# Recognition of a DUF7768 domain by a minibinder

The target was a DUF7768 domain-containing protein from the Parcubacteria group: MTKVFIASRIGAKTKKQFEKNLNRMKAFARFALLQGYEPEATGIYYCQFMNDFDQKEREWGIERGQERLKECKEIWVLEDGMAFSEGVTRDRKIARENDLLERVWNVDTVENYLKGNDPYGYELWLKSK

The starting design was a minibinder of 79 residues: ASRPDAIARVARYLLERRRARRAADGDDDDDDDARHVVLTGDASDDVAAVRRLLRKSDRSRRSWFTAAERAEIERVLSQ

Predicted complex (target, then binder):
Amino acid sequence: MTKVFIASRIGAKTKKQFEKNLNRMKAFARFALLQGYEPEATGIYYCQFMNDFDQKEREWGIERGQERLKECKEIWVLEDGMAFSEGVTRDRKIARENDLLERVWNVDTVENYLKGNDPYGYELWLKSK
Amino acid sequence: ASRPDAIARVARYLLERRRARRAADGDDDDDDDARHVVLTGDASDDVAAVRRLLRKSDRSRRSWFTAAERAEIERVLSQ
Repeated sequence: MTKVFIASRIGAKTKKQFEKNLNRMKAFARFALLQGYEPEATGIYYCQFMNDFDQKEREWGIERGQERLKECKEIWVLEDGMAFSEGVTRDRKIARENDLLERVWNVDTVENYLKGNDPYGYELWLKSK
Repeated sequence: ASRPDAIARVARYLLERRRARRAADGDDDDDDDARHVVLTGDASDDVAAVRRLLRKSDRSRRSWFTAAERAEIERVLSQ
């Protein structure tokens, strides 16, 4: 399967918002699997053993994630009518520099697909709101 | 196998060829090419984006792909 980087916000000021961001990335990663792609969700991965609330560990995880991004074929981003976060903007720049294809997915498209095809992924998506 | 996914596969192929060419030749081409290939799933817009990239490959001194590959790309984009 083609490896695609899941560009979704992780960092947050509160643990509650951080958990919402994790749930959003998990649901988007499940969406990529259902489209037949291999999701590279480095934000989920590194946060299992790095403390994203510590600035040095956050920067460490970001650096490791950027190296894994360069090995992907595509970058996938969510669009909701708002400006992309600083982290997503940075990931998109790196993807452009490394000739990755960017695919933009509208949040309503992803939500409707999960609602109709993936009850567990839809539950994660709802918890991310 | 949807139309947007077929276009995306062509776009990915073209970008992989560009990346391989840059690695082999060194990056002395004008990297002011700020045009990143961004696809949204709208077939008309996505075809236009891929055709812009294809026109850049046509201006390259070295071919990115074979004549057979070029023909297949045109077939997909013209559907």

The site centred on a target strand running from L101 to V104, bordered by Y37 and the charged residues K73, E74, R96 and D99. The binder met it with its first helix and with a loop spanning H36 to L39. All structures and binding outcomes described here were computational estimates, and none was measured. Each candidate was made from, and compared with, the working design, meaning the best design up to that point.

## 1. R61K

Binder R61, a loop residue with no persistent target contact, was changed to lysine. The substitution was predicted to be harmless but brought no gain, and it was not kept. K61 also stayed clear of the target and preserved the positive charge, which probably explains the indifference.

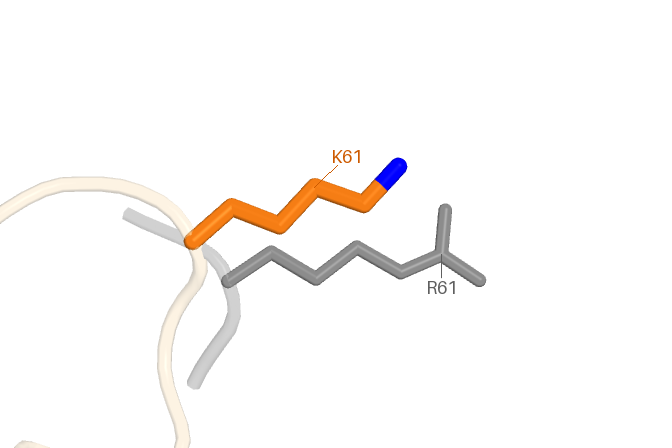
R61K is shown with the old side chain gray and the new one orange; target residues, blue in close-ups, are too distant to appear here. Dashes in these pictures mark polar contacts in a single prediction; the text goes by what most predictions agree on, which may be fewer bonds.

## 2. A8D and L15E

Two residues of the binder's first helix became acidic: A8, which rested against target R103, and L15, which lay against target L101. The pair was predicted to be severely harmful and was discarded. No reliable bound arrangement emerged. Burying carboxylates where nonpolar side chains had fitted was probably costly, although the two effects could not be separated.

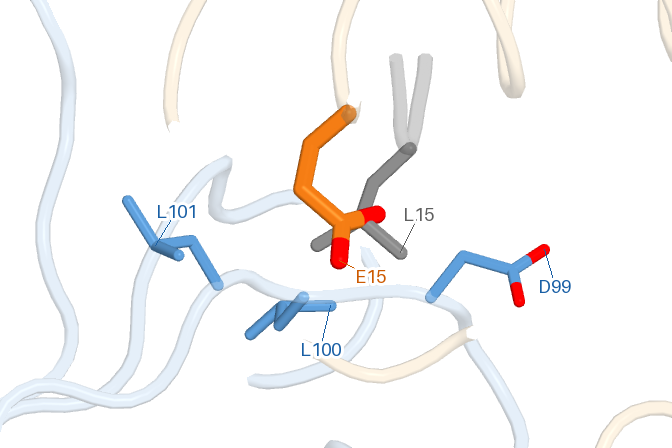
L15E is shown beside target D99, L100 and L101.

## 3. R12Y

Tyrosine replaced binder R12, a first-helix residue that touched target T2, K73 and E74 and formed a salt bridge with E74. This was predicted to be harmful, so arginine stayed. Y12 touched only K73, while binder R19 gained a hydrogen bond to the target D99 backbone but came close to the like-charged K73. The likely cost was losing the E74 salt bridge with nothing to replace it.

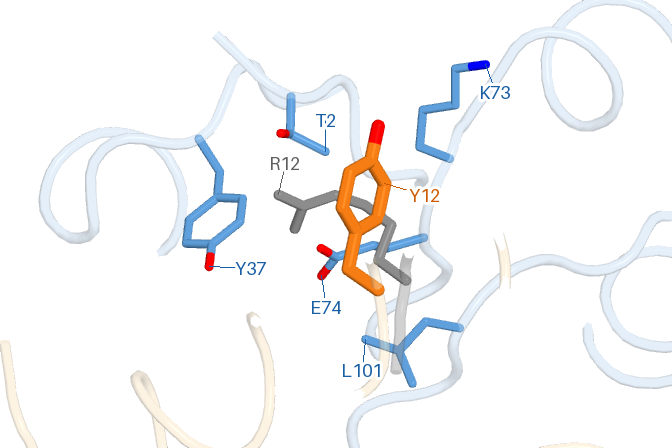
R12Y is shown among target T2, Y37, K73, E74 and L101.

## 4. V37Y and L39D

In the binder loop, V37 became tyrosine and L39 aspartate. Both original residues lay against target L101 and made backbone hydrogen bonds with target E102, and L39 also paired with V104. The combination was predicted to be very harmful and was dropped. The binder could no longer be placed with confidence. A bulky ring, a charge beside L101, or both may have disturbed the packing that supported the backbone pairing.

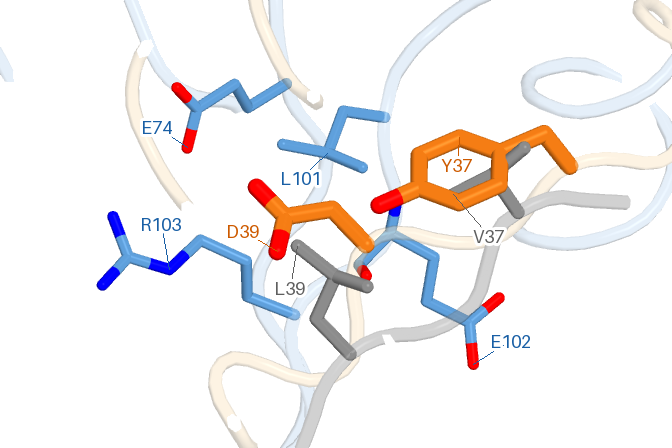
V37Y and L39D are overlaid on the earlier design's pose, near target E74, L101, E102 and R103.

## 5. Q79A

The binder's C-terminal Q79, which had no lasting contact with the target, was shortened to alanine. The change was predicted to be harmless, and the working design stood. A79 was equally uninvolved, so this side chain apparently contributed little to recognition.

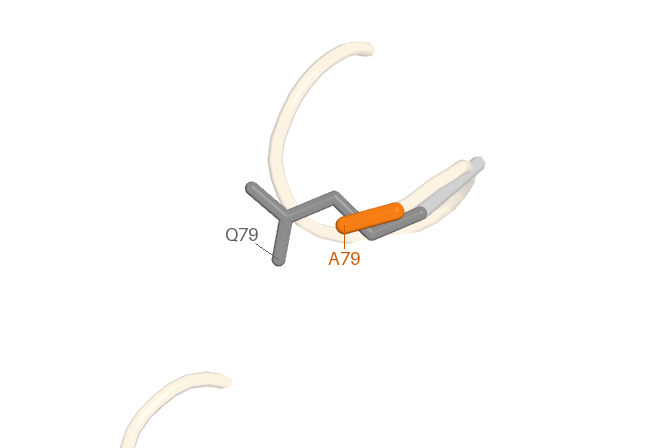
Q79A is shown with no target residue near enough to draw.

## 6. D5E and R19K

This candidate carried two charge-preserving substitutions in the first helix. Binder D5 had hydrogen-bonded to target Y37 and formed a salt bridge with R103. Binder R19 had touched target D99 and hydrogen-bonded to the backbone of K70 and N98.

Together they were predicted to be helpful, and the candidate became the working design. E5 kept the aspartate's interactions and added packing against target Y37, plausibly through its extra methylene group. K19 still touched D99 but gave up the backbone hydrogen bonds. This comparison alone could not assign the gain to either substitution.

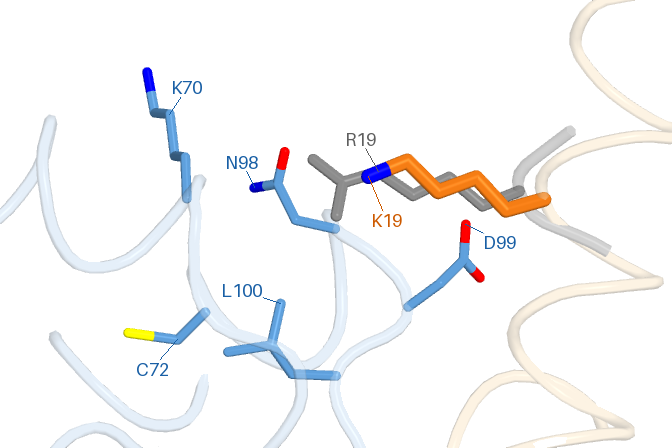
R19K is shown with target K70, C72, N98, D99 and L100.

## 7. H36W

Binder H36, a loop residue that now leaned on target R96 and hydrogen-bonded to it, was enlarged to tryptophan. Predicted to be harmless but no better, the substitution was not adopted. W36 lost the hydrogen bond and lay against both R92 and R96 of the target. Broader contact between the ring and the arginines may have offset the loss.

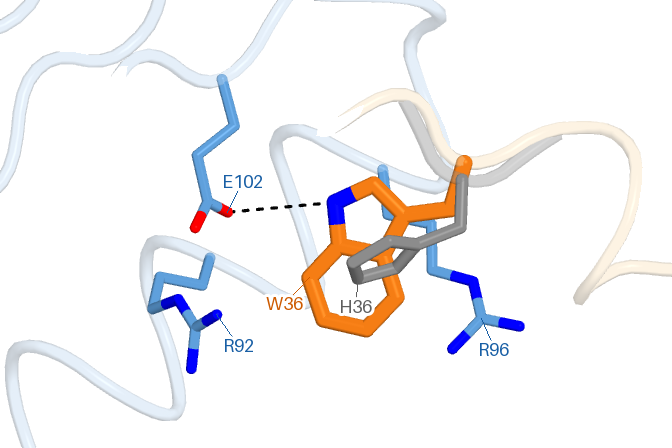
H36W is shown beside target R92, R96 and E102.

## 8. V37N

Asparagine replaced binder V37, which sat against target L101 and paired through its backbone with E102. The effect was predicted to be strongly harmful, and valine was retained. Modelling gave no dependable complex. Since asparagine is close to valine in size, the likelier problem was its polar amide, which would shed water without finding a hydrogen-bond partner on a leucine side chain.

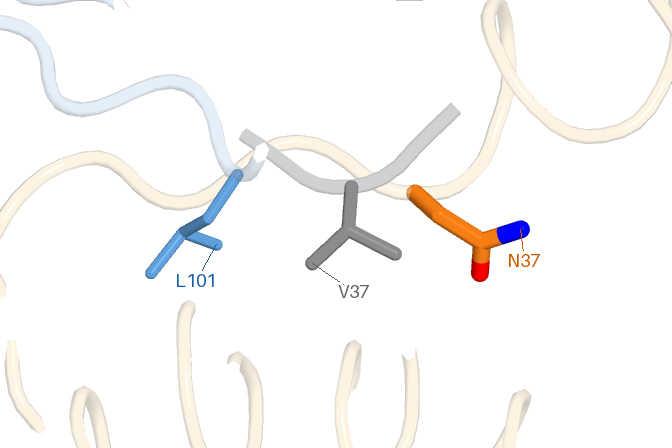
V37N is overlaid on the earlier design's pose, next to target L101.

## 9. A11R and R18K

In the first helix, binder A11, which touched target L101, became arginine, and R18, which formed a salt bridge with target D99, became lysine. The pair was predicted to be severely harmful and was set aside. The bound position became uncertain. A long, charged side chain may have crowded L101, but an altered reach toward D99 could also have contributed.

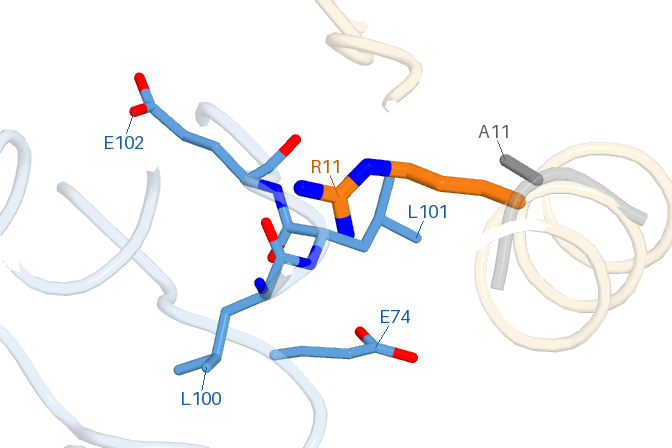
A11R is overlaid on the earlier design's pose, with target E74, L100, L101 and E102.

## 10. R12L

Binder R12, then touching target T2 and salt-bridged to E74, was changed to leucine. This was predicted to be harmless, and the working design remained as it was. L12 settled against target K73 and L101. Binder R9 took over the E74 salt bridge and also packed against and hydrogen-bonded to target Y37. This compensation, absent with tyrosine at position 12, may explain why leucine was tolerated.

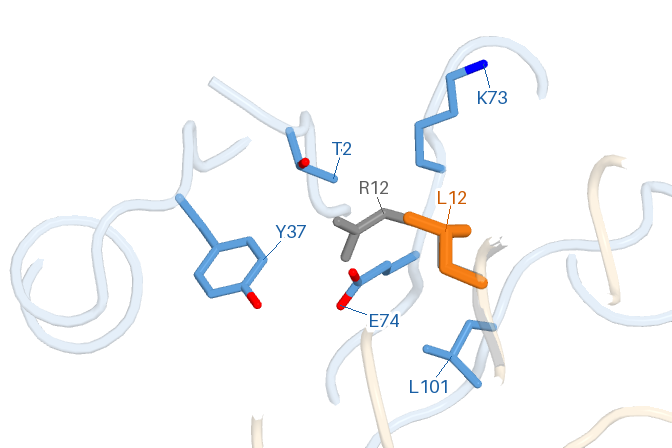
R12L is shown among target T2, Y37, K73, E74 and L101.

## 11. V37L

Binder V37, the loop residue against target L101, was lengthened to leucine. The substitution was predicted to be harmless, without an advantage that would carry it forward. L37 preserved both the L101 contact and the backbone pairing with target E102, suggesting room for a slightly larger aliphatic group.

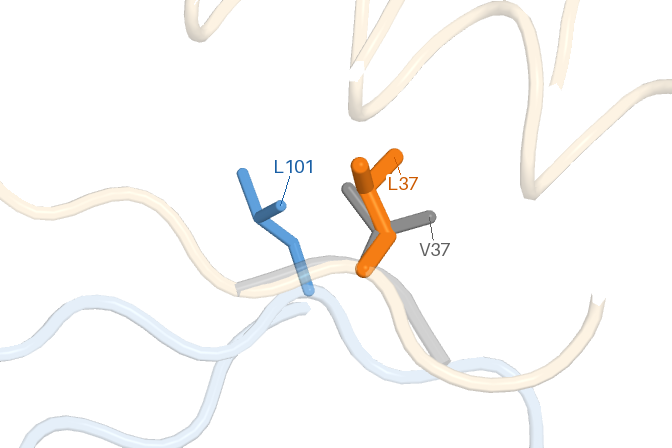
V37L is shown next to target L101.

## 12. V37K

The same valine, with its contacts to target L101 and E102, was next changed to lysine. This was predicted to be very harmful and was rejected. K37 kept the E102 backbone pairing but left L101 and hydrogen-bonded to the backbone of target R96. The binder shifted, and its H36 no longer rested on R96. Alongside the asparagine and leucine results, this implied that position 37 needed nonpolar packing as well as backbone pairing.

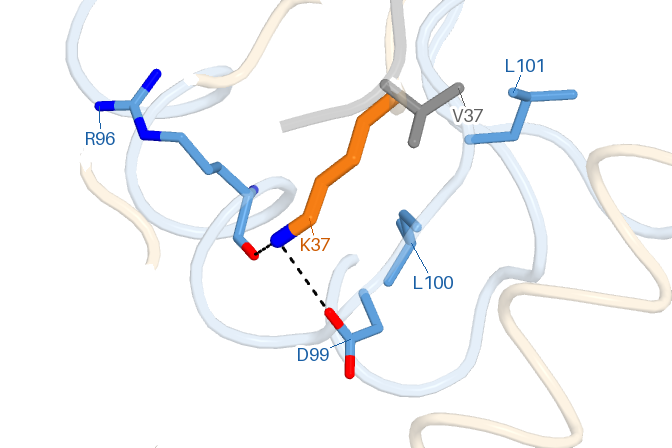
V37K is shown with target R96, D99, L100 and L101.

## 13. R12F and K19Q

Phenylalanine replaced binder R12, the partner of target T2 and E74, and glutamine replaced binder K19, which lay against target D99. The candidate was predicted to suffer major harm and was not kept. F12 touched target T2 and K73, Q19 only grazed N98, and binder H36 gained contact with E102. Removing positive charge near both E74 and D99 was a plausible cause, though each substitution's share was unknown.

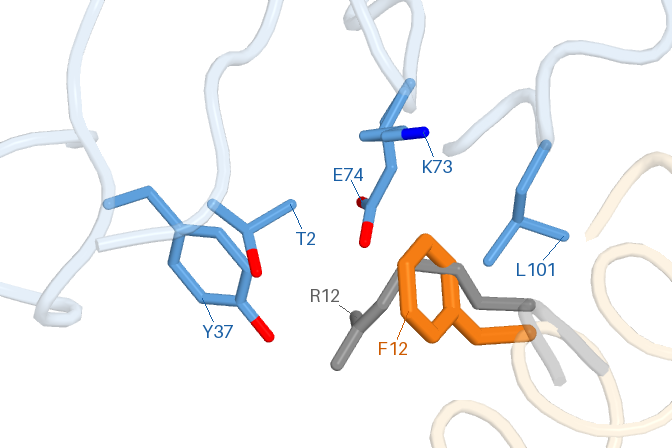
R12F is shown among target T2, Y37, K73, E74 and L101.

## 14. E16Y

Binder E16 in the first helix became tyrosine. It had formed a salt bridge with target K73 at the start but only brushed it in the working design. The change was predicted to be strongly harmful, so glutamate stayed. Y16 found no stable target contact, and binder R12 came near the like-charged target R103. The contacts did not explain so large an effect, though E16 may have helped balance an arginine-rich helix.

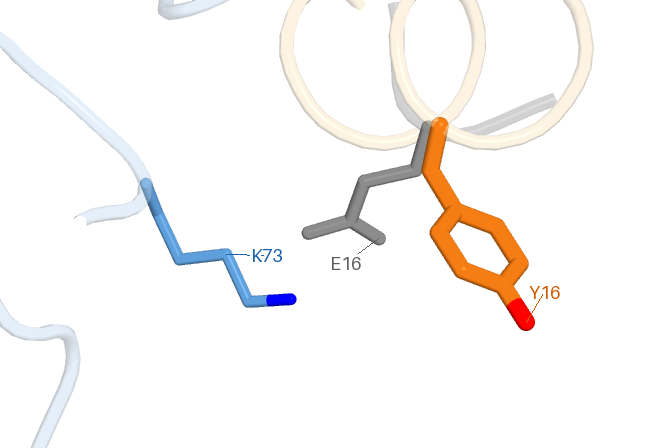
E16Y is shown near target K73.

## 15. K19R

Binder K19, resting against target D99, was returned to arginine. The reversal was predicted to be harmless, and lysine remained in the working design. R19 touched D99 and regained a hydrogen bond to the target N98 backbone. Because this candidate differed from the start only by D5E, it pointed to E5 as the likely source of the gain in candidate 6.

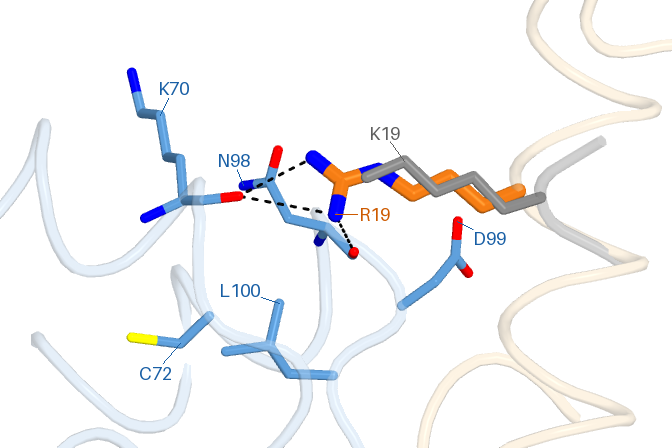
K19R is shown with target K70, C72, N98, D99 and L100.

## 16. F65V

Binder F65, a loop residue with no persistent target contact, was reduced to valine. The substitution was predicted to be helpful and joined D5E and R19K in the working design. V65 did not engage the target either, so the contacts offered no explanation. An indirect effect on the binder's conformation was possible.

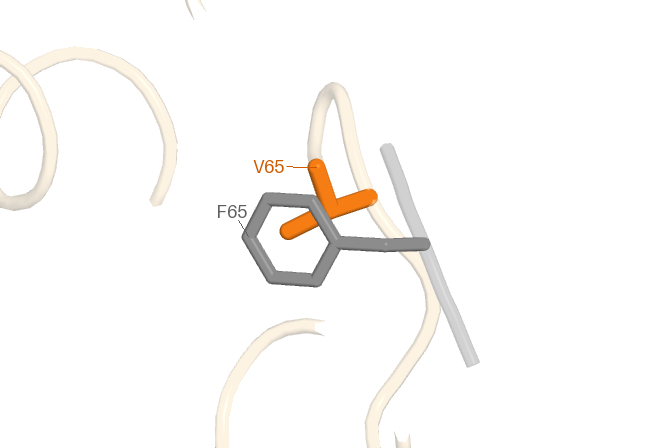
F65V is shown with no target residue near enough to draw.

## 17. K19R with V65 present

Binder K19, still against target D99, was again changed to arginine. This too was predicted to be harmless, and it was not adopted. R19 kept the D99 contact and hydrogen-bonded to the backbone of target K70 and N98. Those bonds apparently added little beyond what lysine supplied.

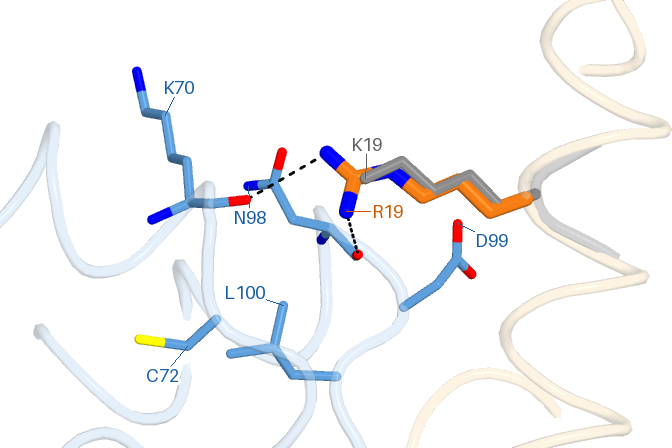
K19R is shown beside target K70, C72, N98, D99 and L100.

## The resulting design

The best design overall carried D5E, R19K and F65V: ASRPEAIARVARYLLERRKARRAADGDDDDDDDARHVVLTGDASDDVAAVRRLLRKSDRSRRSWVTAAERAEIERVLSQ

It was predicted to bind better than the starting design, and its interface was modelled with confidence.

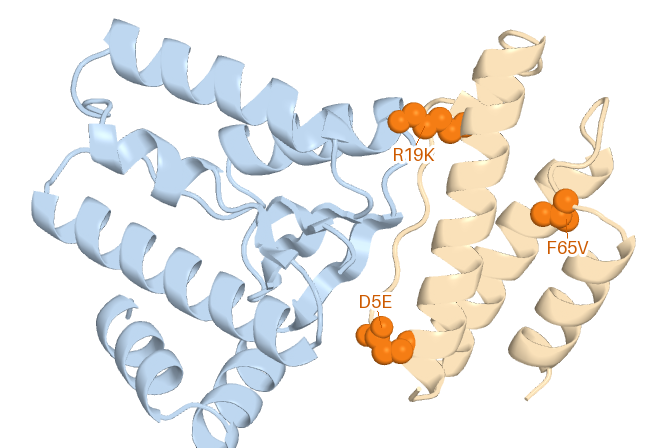
The whole final complex is shown with the target pale blue, the binder pale orange and the side chains that differ from the start as orange spheres.

## What the target wants from a binder

The predictions favored a nonpolar cluster around target L101, formed by binder A11, L15, V37 and L39, with the backbone of positions 37 and 39 paired to the target strand. Position 37 gave the clearest evidence, accepting valine or leucine but neither asparagine nor lysine. Support for small residues at 8 and 11 and leucines at 15 and 39 came only from paired substitutions.

Around this cluster, the predictions favored complementary charges: binder E5 against target R103 and Y37, binder R18 and R22 toward target D99, and either lysine or arginine at position 19. Target E74 appeared to need a basic partner, supplied by binder R12, or by R9 when position 12 was leucine. Binder position 36 accepted histidine or tryptophan. Glutamate was preferred to tyrosine at 16, and valine to phenylalanine at 65, for reasons that remained unclear.

The changes to avoid, according to these predictions, were polar or charged side chains in the L101 cluster, aromatic residues at binder positions 12 and 16, and uncompensated loss of positive charge facing the target's acidic residues.